How does a binder hold a helical surface that is crowded with carboxylates yet also exposes aromatic rings? Acidic side chains are costly to bury without a partner, while rings favor nonpolar cover, and both lie within one footprint. The target is a DUF4404 family protein from Chloroflexota, possibly a single domain of it, and the binder is a nanobody, numbered sequentially along its chain. Every structure and binding outcome here is computed, not measured.

Target: MADYKTLLQQLEGDLSKLAAASLDEDSRELVEGMREDIQDVLSSEAVPGFFSQRLSFFAMEFEADHPQLTALANQVINALSNMGI

Starting nanobody: QVQLQESGGGLVQAGGSLRLSCAASGRTHSLLTMGWFRQAPGKEREFVATVFSLNGVTVYADFVKGRFTLSRDNAKNMVYLQMNSLKPEDTAVYYCGARHGILGPREPEKYRYWGQGTQVTVSS

Here is the predicted structure of the unmutated complex.
Amino acid sequence: MADYKTLLQQLEGDLSKLAAASLDEDSRELVEGMREDIQDVLSSEAVPGFFSQRLSFFAMEFEADHPQLTALANQVINALSNMGI
Amino acid sequence: QVQLQESGGGLVQAGGSLRLSCAASGRTHSLLTMGWFRQAPGKEREFVATVFSLNGVTVYADFVKGRFTLSRDNAKNMVYLQMNSLKPEDTAVYYCGARHGILGPREPEKYRYWGQGTQVTVSS
Repeated sequence: MADYKTLLQQLEGDLSKLAAASLDEDSRELVEGMREDIQDVLSSEAVPGFFSQRLSFFAMEFEADHPQLTALANQVINALSNMGI
Repeated sequence: QVQLQESGGGLVQAGGSLRLSCAASGRTHSLLTMGWFRQAPGKEREFVATVFSLNGVTVYADFVKGRFTLSRDNAKNMVYLQMNSLKPEDTAVYYCGARHGILGPREPEKYRYWGQGTQVTVSS
């Protein structure tokens, strides 16, 4: 079972590829906002107490069009839950 | 596209109160963080307070010390800053900021959208 940092790195990588693809303006802003938050968590190694809610919001926004991304976001949420976050 | 409009600034005596308002319009559904910063002449923008839309949690700068209260009207996409016990050092232009992320709420460089600011002047 991968730890949350590995899963976040995978999610950031997939979002980077998606940001390079053709996205509407709203989706691009959501992707960039999520990438910024992930990069801050990875660099600081500090996870805010409601980061799971942040990931859930992102997963809900992309559920229909990008189920692979939402599955990865949900894996991060599960990893954080196992840590008591 | 998001637009922010501040209001409620003015001149007030030390010890007085003001209520600042920030109205967000446009594509606002994904604004996860909205807050207030201030800037005195010759100084950098300074964090005042912010609120997270997902859980309603508020964060305040240390100098606030309970004098200011931030609130949000979710239905109207409005954020309010109630400023009590004002001091001359609170004199500044107050800016409303908003962004799509949640981390770094105290860092002005993390906010993508800004209003034009509202002047608050506290006389002694």

In the starting model, the nanobody's L32, F52, L54, N55 and I102 cover the target's F50, R54 and F57. Its R27, R99, K110 and R112 form salt bridges with target acids, and the backbone of I102 and L103 hydrogen-bonds to target D37. Each mutant is built on the reference, the best design so far, and compared with it.

For the L32I/L103D mutant, predicted affinity declines sharply. No reliable pose emerges. In the reference, CDR1 L32 lies against target R54 and F57, and CDR3 L103 against target D37, D40, V41 and P48. An aspartate beside two target aspartates plausibly meets repulsion, though the branched isoleucine may contribute.

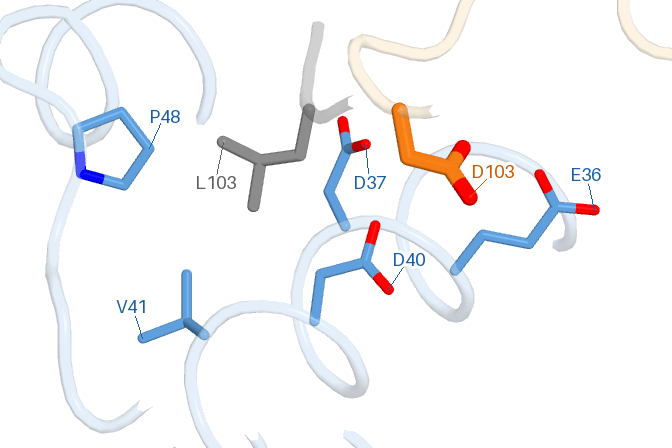
L103D near target D37, D40, V41 and P48, with the old side chain gray, the new one orange and target residues blue. Only one of the repeated predictions is pictured each time, with dashes for its possible hydrogen bonds; the text counts only contacts that most of the models share.

Substitution F52W, in its computed standing, underperforms the reference. The CDR2 phenylalanine rests on target F50, whereas the tryptophan mutant cannot be placed with confidence. The larger ring may not fit this aromatic contact.

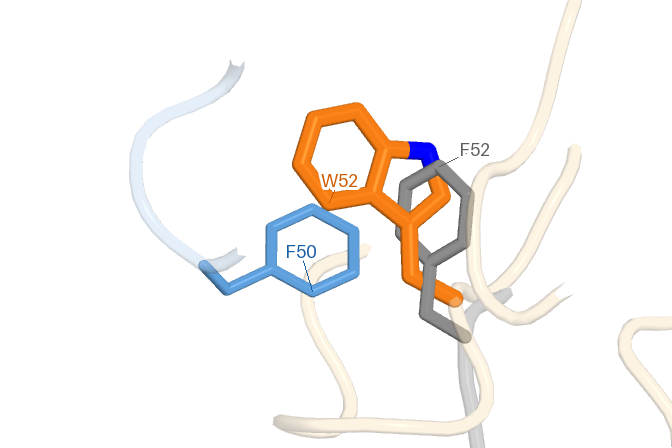
F52W beside target F50, overlaid on the reference pose.

With G101Y/L103H, the modelled grip on the target is far worse. Its pose is uncertain. G101 in CDR3 only grazes target G33, D37 and R54, so a tyrosine may crowd the helix, while histidine makes the neighboring leucine contact more polar. The two effects cannot be separated.

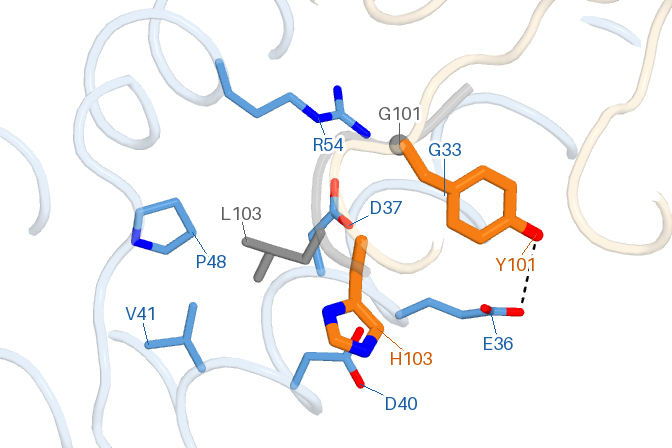
G101Y/L103H among target G33, D37, D40 and R54.

Flagging L32F/L54H: predicted to be much looser than the reference. Both leucines, in CDR1 and CDR2, cover target R54 and F57, and replacing them leaves no dependable pose. Extra bulk at one position or extra polarity at the other could disturb that shared patch.

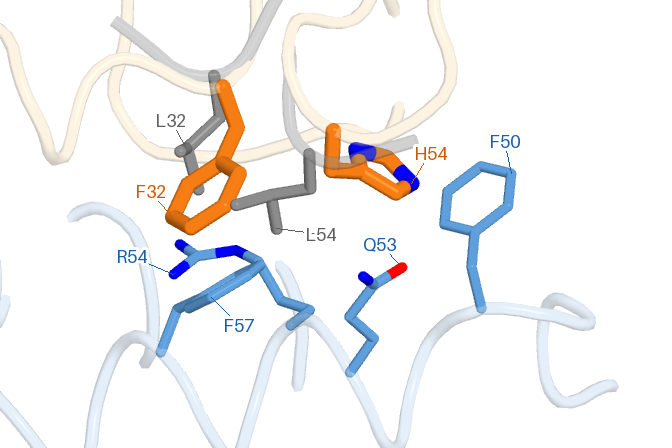
L32F/L54H facing target F50, Q53, R54 and F57.

For I102K/L103R, computed affinity falls. The complex is not confidently modelled. Positive charge might seem suited to an acidic target, but CDR3 I102 sits on target F50 and R54, where lysine would put a charge beside a ring and another cation. The arginine also replaces a nonpolar contact.

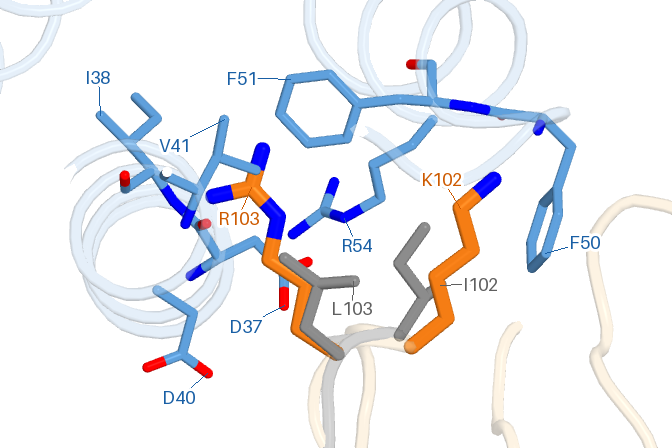
I102K/L103R near target D37, D40, F50 and R54, overlaid on the reference pose.

The pair I102M/K110T is predicted to trail the reference by a wide margin. It swaps the branched side chain on target F50 and R54 for a flexible one and removes the CDR3 lysine paired with target D40. Without a trustworthy pose, either could be responsible.

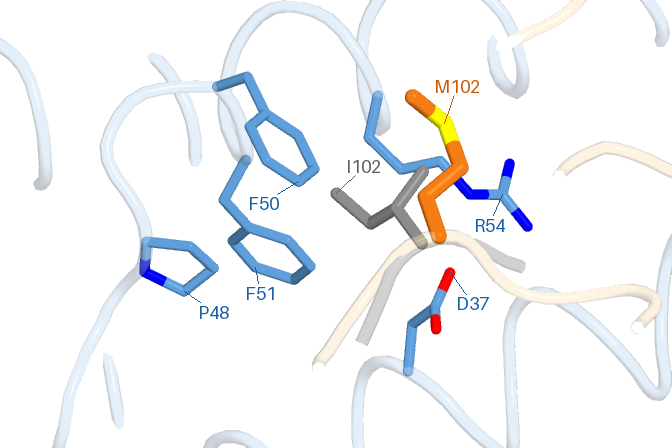
I102M near target D37, F50 and R54.

With L54S, the binder is expected to hold the target far less well. No convincing pose remains. This single mutation suggests that binder position 54 needs nonpolar bulk over target R54 and F57, which a small, polar serine cannot supply.

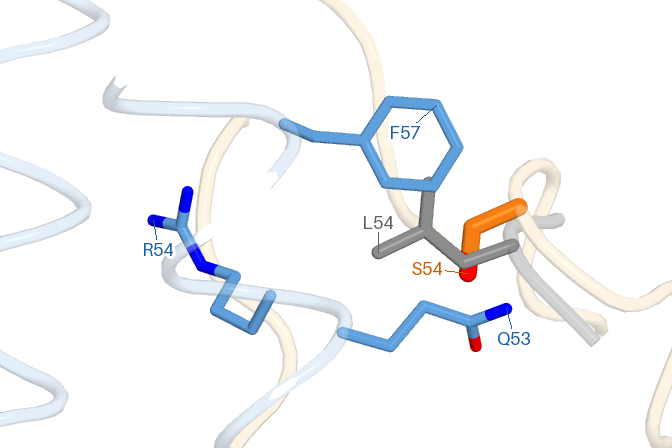
L54S opposite target Q53, R54 and F57.

Flagging L54F/N55F: looser than the reference in the prediction. Adjacent CDR2 residues that touch target R54 and F57 (L54) and F50 (N55) both become aromatic, and the binding geometry is unresolved. Two rings may crowd each other, or the loop may need its asparagine.

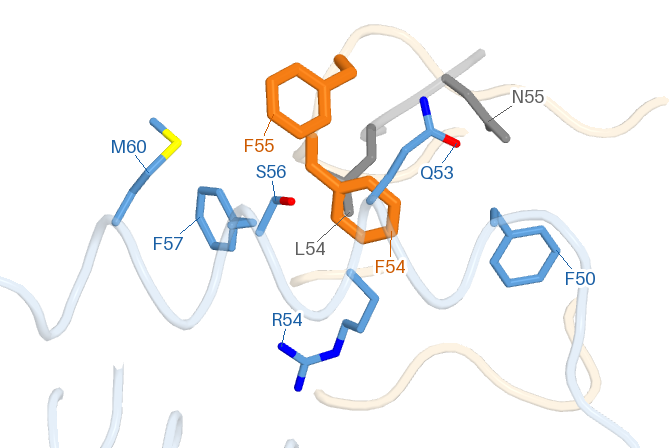
L54F/N55F near target F50, Q53, R54 and F57.

For F52V/K110N, predicted affinity drops steeply. Valine shortens the reach toward target F50, and asparagine cannot form the salt bridge with target D40. No credible pose is available to apportion the loss, and the starting design remains the reference.

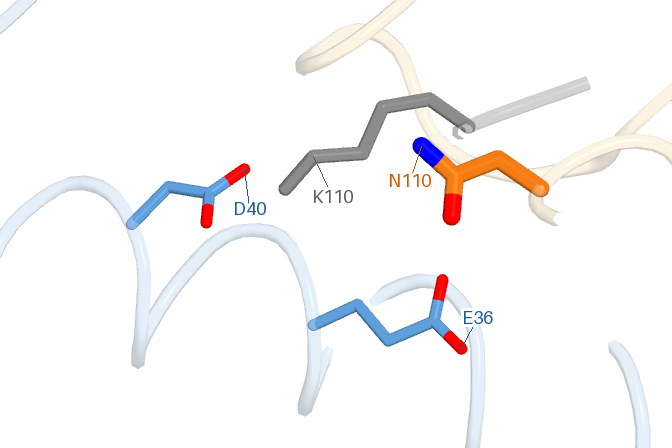
K110N near target E36 and D40.

The set L54F/R99K outperforms the reference in the computed comparison. Binder F54 keeps the contacts with target R54 and F57 and adds Q53, while CDR3 K99 gives up the salt bridge to target E36. CDR1 shifts too: R27 gains target E25 and E29, and S30 hydrogen-bonds to target E29 but leaves F57. Binder N55 comes off target F50. Broader cover by the ring is a plausible cause, though not isolated, and it casts suspicion on N55F in the earlier pair. Both mutations carry forward.

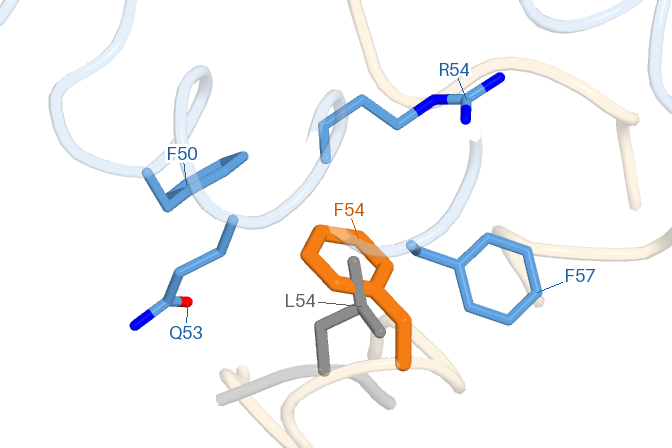
L54F against target F50, Q53, R54 and F57.

With R27L/L32F, the predicted grip is much weaker. Leucine cannot replace the salt bridge from CDR1 R27 to target D26, and phenylalanine enlarges the residue on target R54 and F57. The model settles on no clear pose, so both remain suspects.

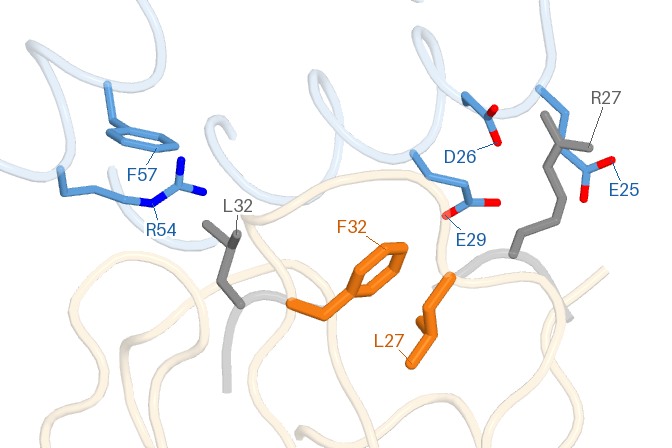
R27L/L32F near target E25, D26, E29, R54 and F57.

Flagging G101S: predicted tighter than the reference. Where glycine merely brushes the helix, serine nestles against target G33 and E36 and hydrogen-bonds to E36. Binder S30 loses its packing on target E29, and L103 its contact with target V41. A small side chain apparently fills unused space, and this mutant becomes the reference.

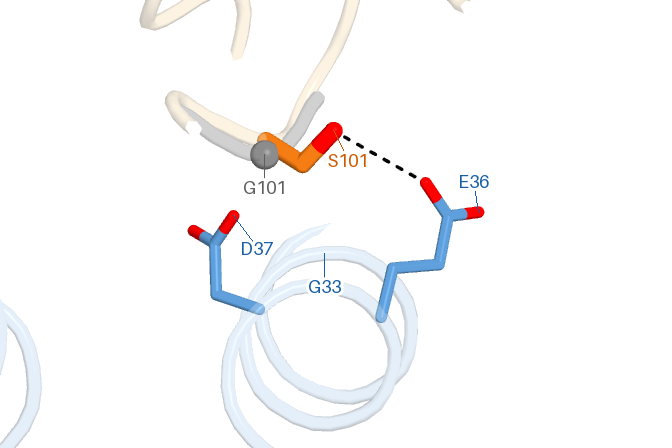
G101S beside target G33, E36 and D37.

For R27K/L32F, modelled affinity declines greatly. K27 touches target D26 without the arginine's salt bridge or its contact with E25. F32 trades target F57 for L30, and binder F54 exchanges target R54 for F50, though binder H100 gains a backbone hydrogen bond to target R54. L32F has now appeared in three large losses, which suggests a poor fit, but never alone.

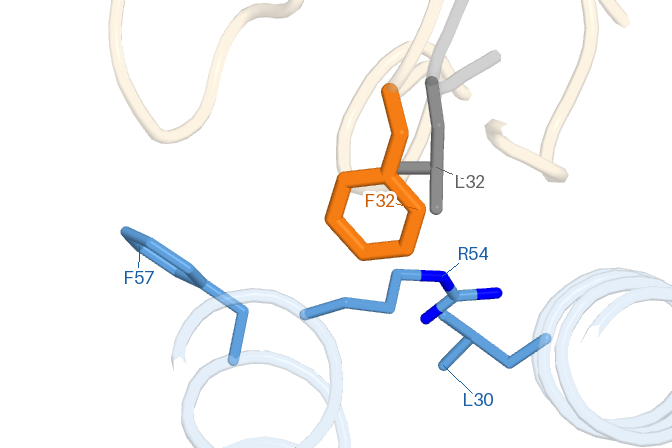
L32F near target L30, R54 and F57.

The computed standing of S30R/R112F is below the reference. Binder R30 gives up serine's hydrogen bond to target E29 but forms salt bridges with D26 and E61, and R27 gains one with target E29. In CDR3, F112 has no persistent contact, where arginine just reached target E36. These contacts do not explain the decline.

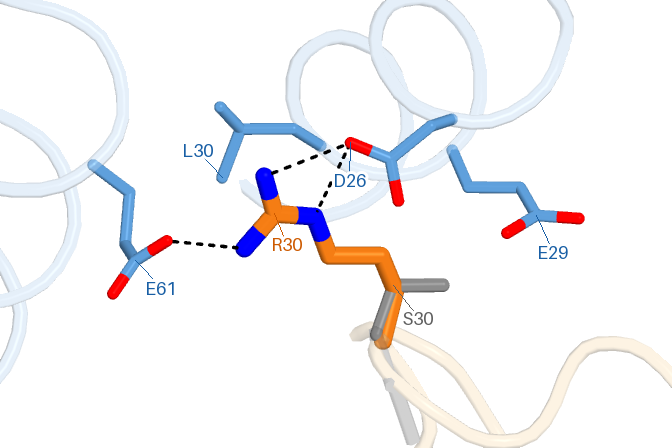
S30R among target D26, E29, L30 and E61.

With L103A/R112K, the binder is predicted to grip better. A103 retains the backbone hydrogen bond to target D37 and the contact with D40, while shedding packing on D37 and P48. Binder I102 now packs on target D37, and F54 reaches target F50. K112 only skims target E29, and binder K110 loses its salt bridge to target D40. A smaller residue at 103 may let the loop settle, but credit cannot be assigned. Both mutations enter the reference.

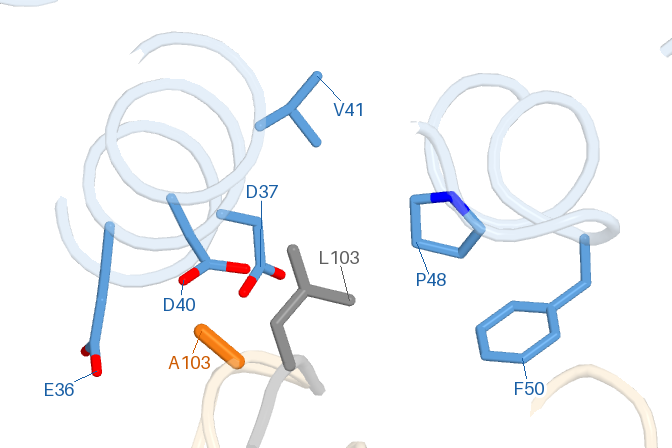
L103A near target D37, D40, V41 and P48.

Flagging I102W/Y113S: expected to be far looser than the reference. W102 keeps the backbone bond to target D37 but trades R54 for P48, and S113 loses tyrosine's faint contact with target E29. In CDR2, F52 leaves target F50 and N55 loses a hydrogen bond it has been making to target Q53. The bulky indole may be displacing that loop, although Y113S could matter too.

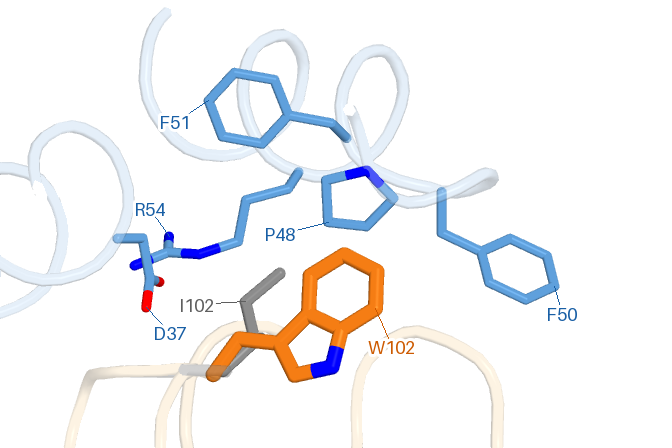
I102W near target D37, P48, F50 and R54.

For R27H/H100K, predicted affinity decreases. H27 hydrogen-bonds to target D26 and E29 but lacks the salt bridge to D26, while CDR3 K100 adds a salt bridge to target E29, which the histidine simply rested on. The new ion pair may not make up for the old one.

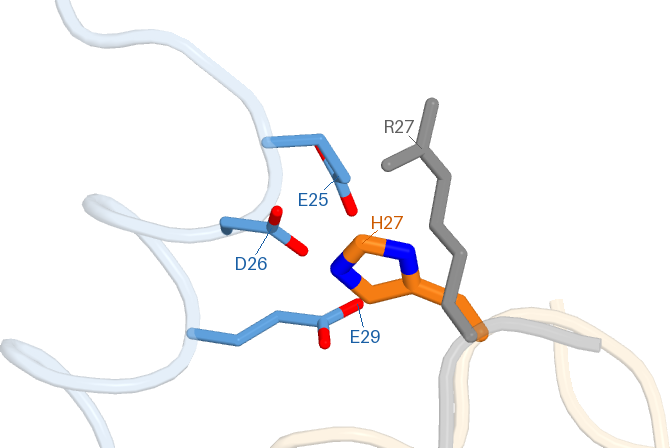
R27H beside target E25, D26 and E29.

The set L32K/S101A roughly matches the reference in predicted binding. K32 loses target F57 and makes only glancing contact with L30 and R54. A101 still packs on target G33 and E36 without the hydrogen bond, and binder R27 and S30 gain packing on target D26 and E29, respectively. Unless opposing effects cancel, neither the leucine nor the hydroxyl is essential. The reference is unchanged.

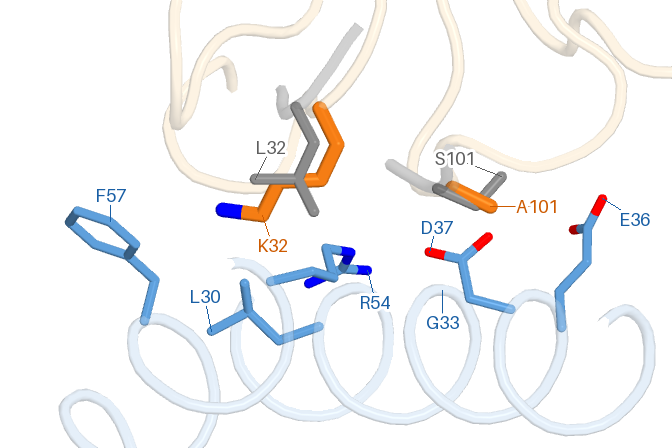
L32K/S101A near target L30, G33, E36, R54 and F57.

The best design overall is L54F/R99K/G101S/L103A/R112K, with a confidently modelled interface and predicted binding far better than at the start.

Final nanobody: QVQLQESGGGLVQAGGSLRLSCAASGRTHSLLTMGWFRQAPGKEREFVATVFSFNGVTVYADFVKGRFTLSRDNAKNMVYLQMNSLKPEDTAVYYCGAKHSIAGPREPEKYKYWGQGTQVTVSS

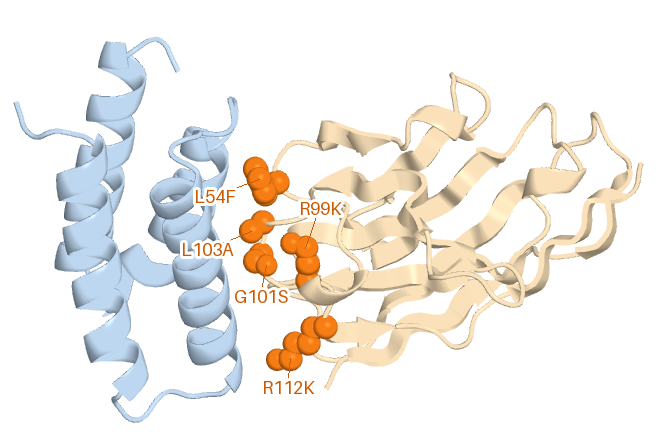
The final complex, with the target pale blue, the binder pale orange and side chains that differ from the start as orange spheres.

The predictions favor nonpolar cover over the target's F50, R54 and F57, supplied by phenylalanines at binder positions 52 and 54 and isoleucine at 102. Along the acidic helix, they favor a small residue at binder 101, serine or perhaps alanine, and a backbone at 102 and 103 that hydrogen-bonds to target D37, with alanine sufficient at 103. At the rim, the preferred design keeps R27 paired with target D26, and its H29, S30 and N55 hydrogen-bond to target E61, E29 and Q53, respectively.

The clearest changes to avoid are serine at binder 54 and tryptophan at 52. Evidence from paired mutations also argues against phenylalanine at 32 or 55, tyrosine at 101, charge at 102 or 103, and replacing R27 or I102. Despite the target's acidity, extra salt bridges do not reliably improve predicted binding, and close-fitting side chains appear to matter more.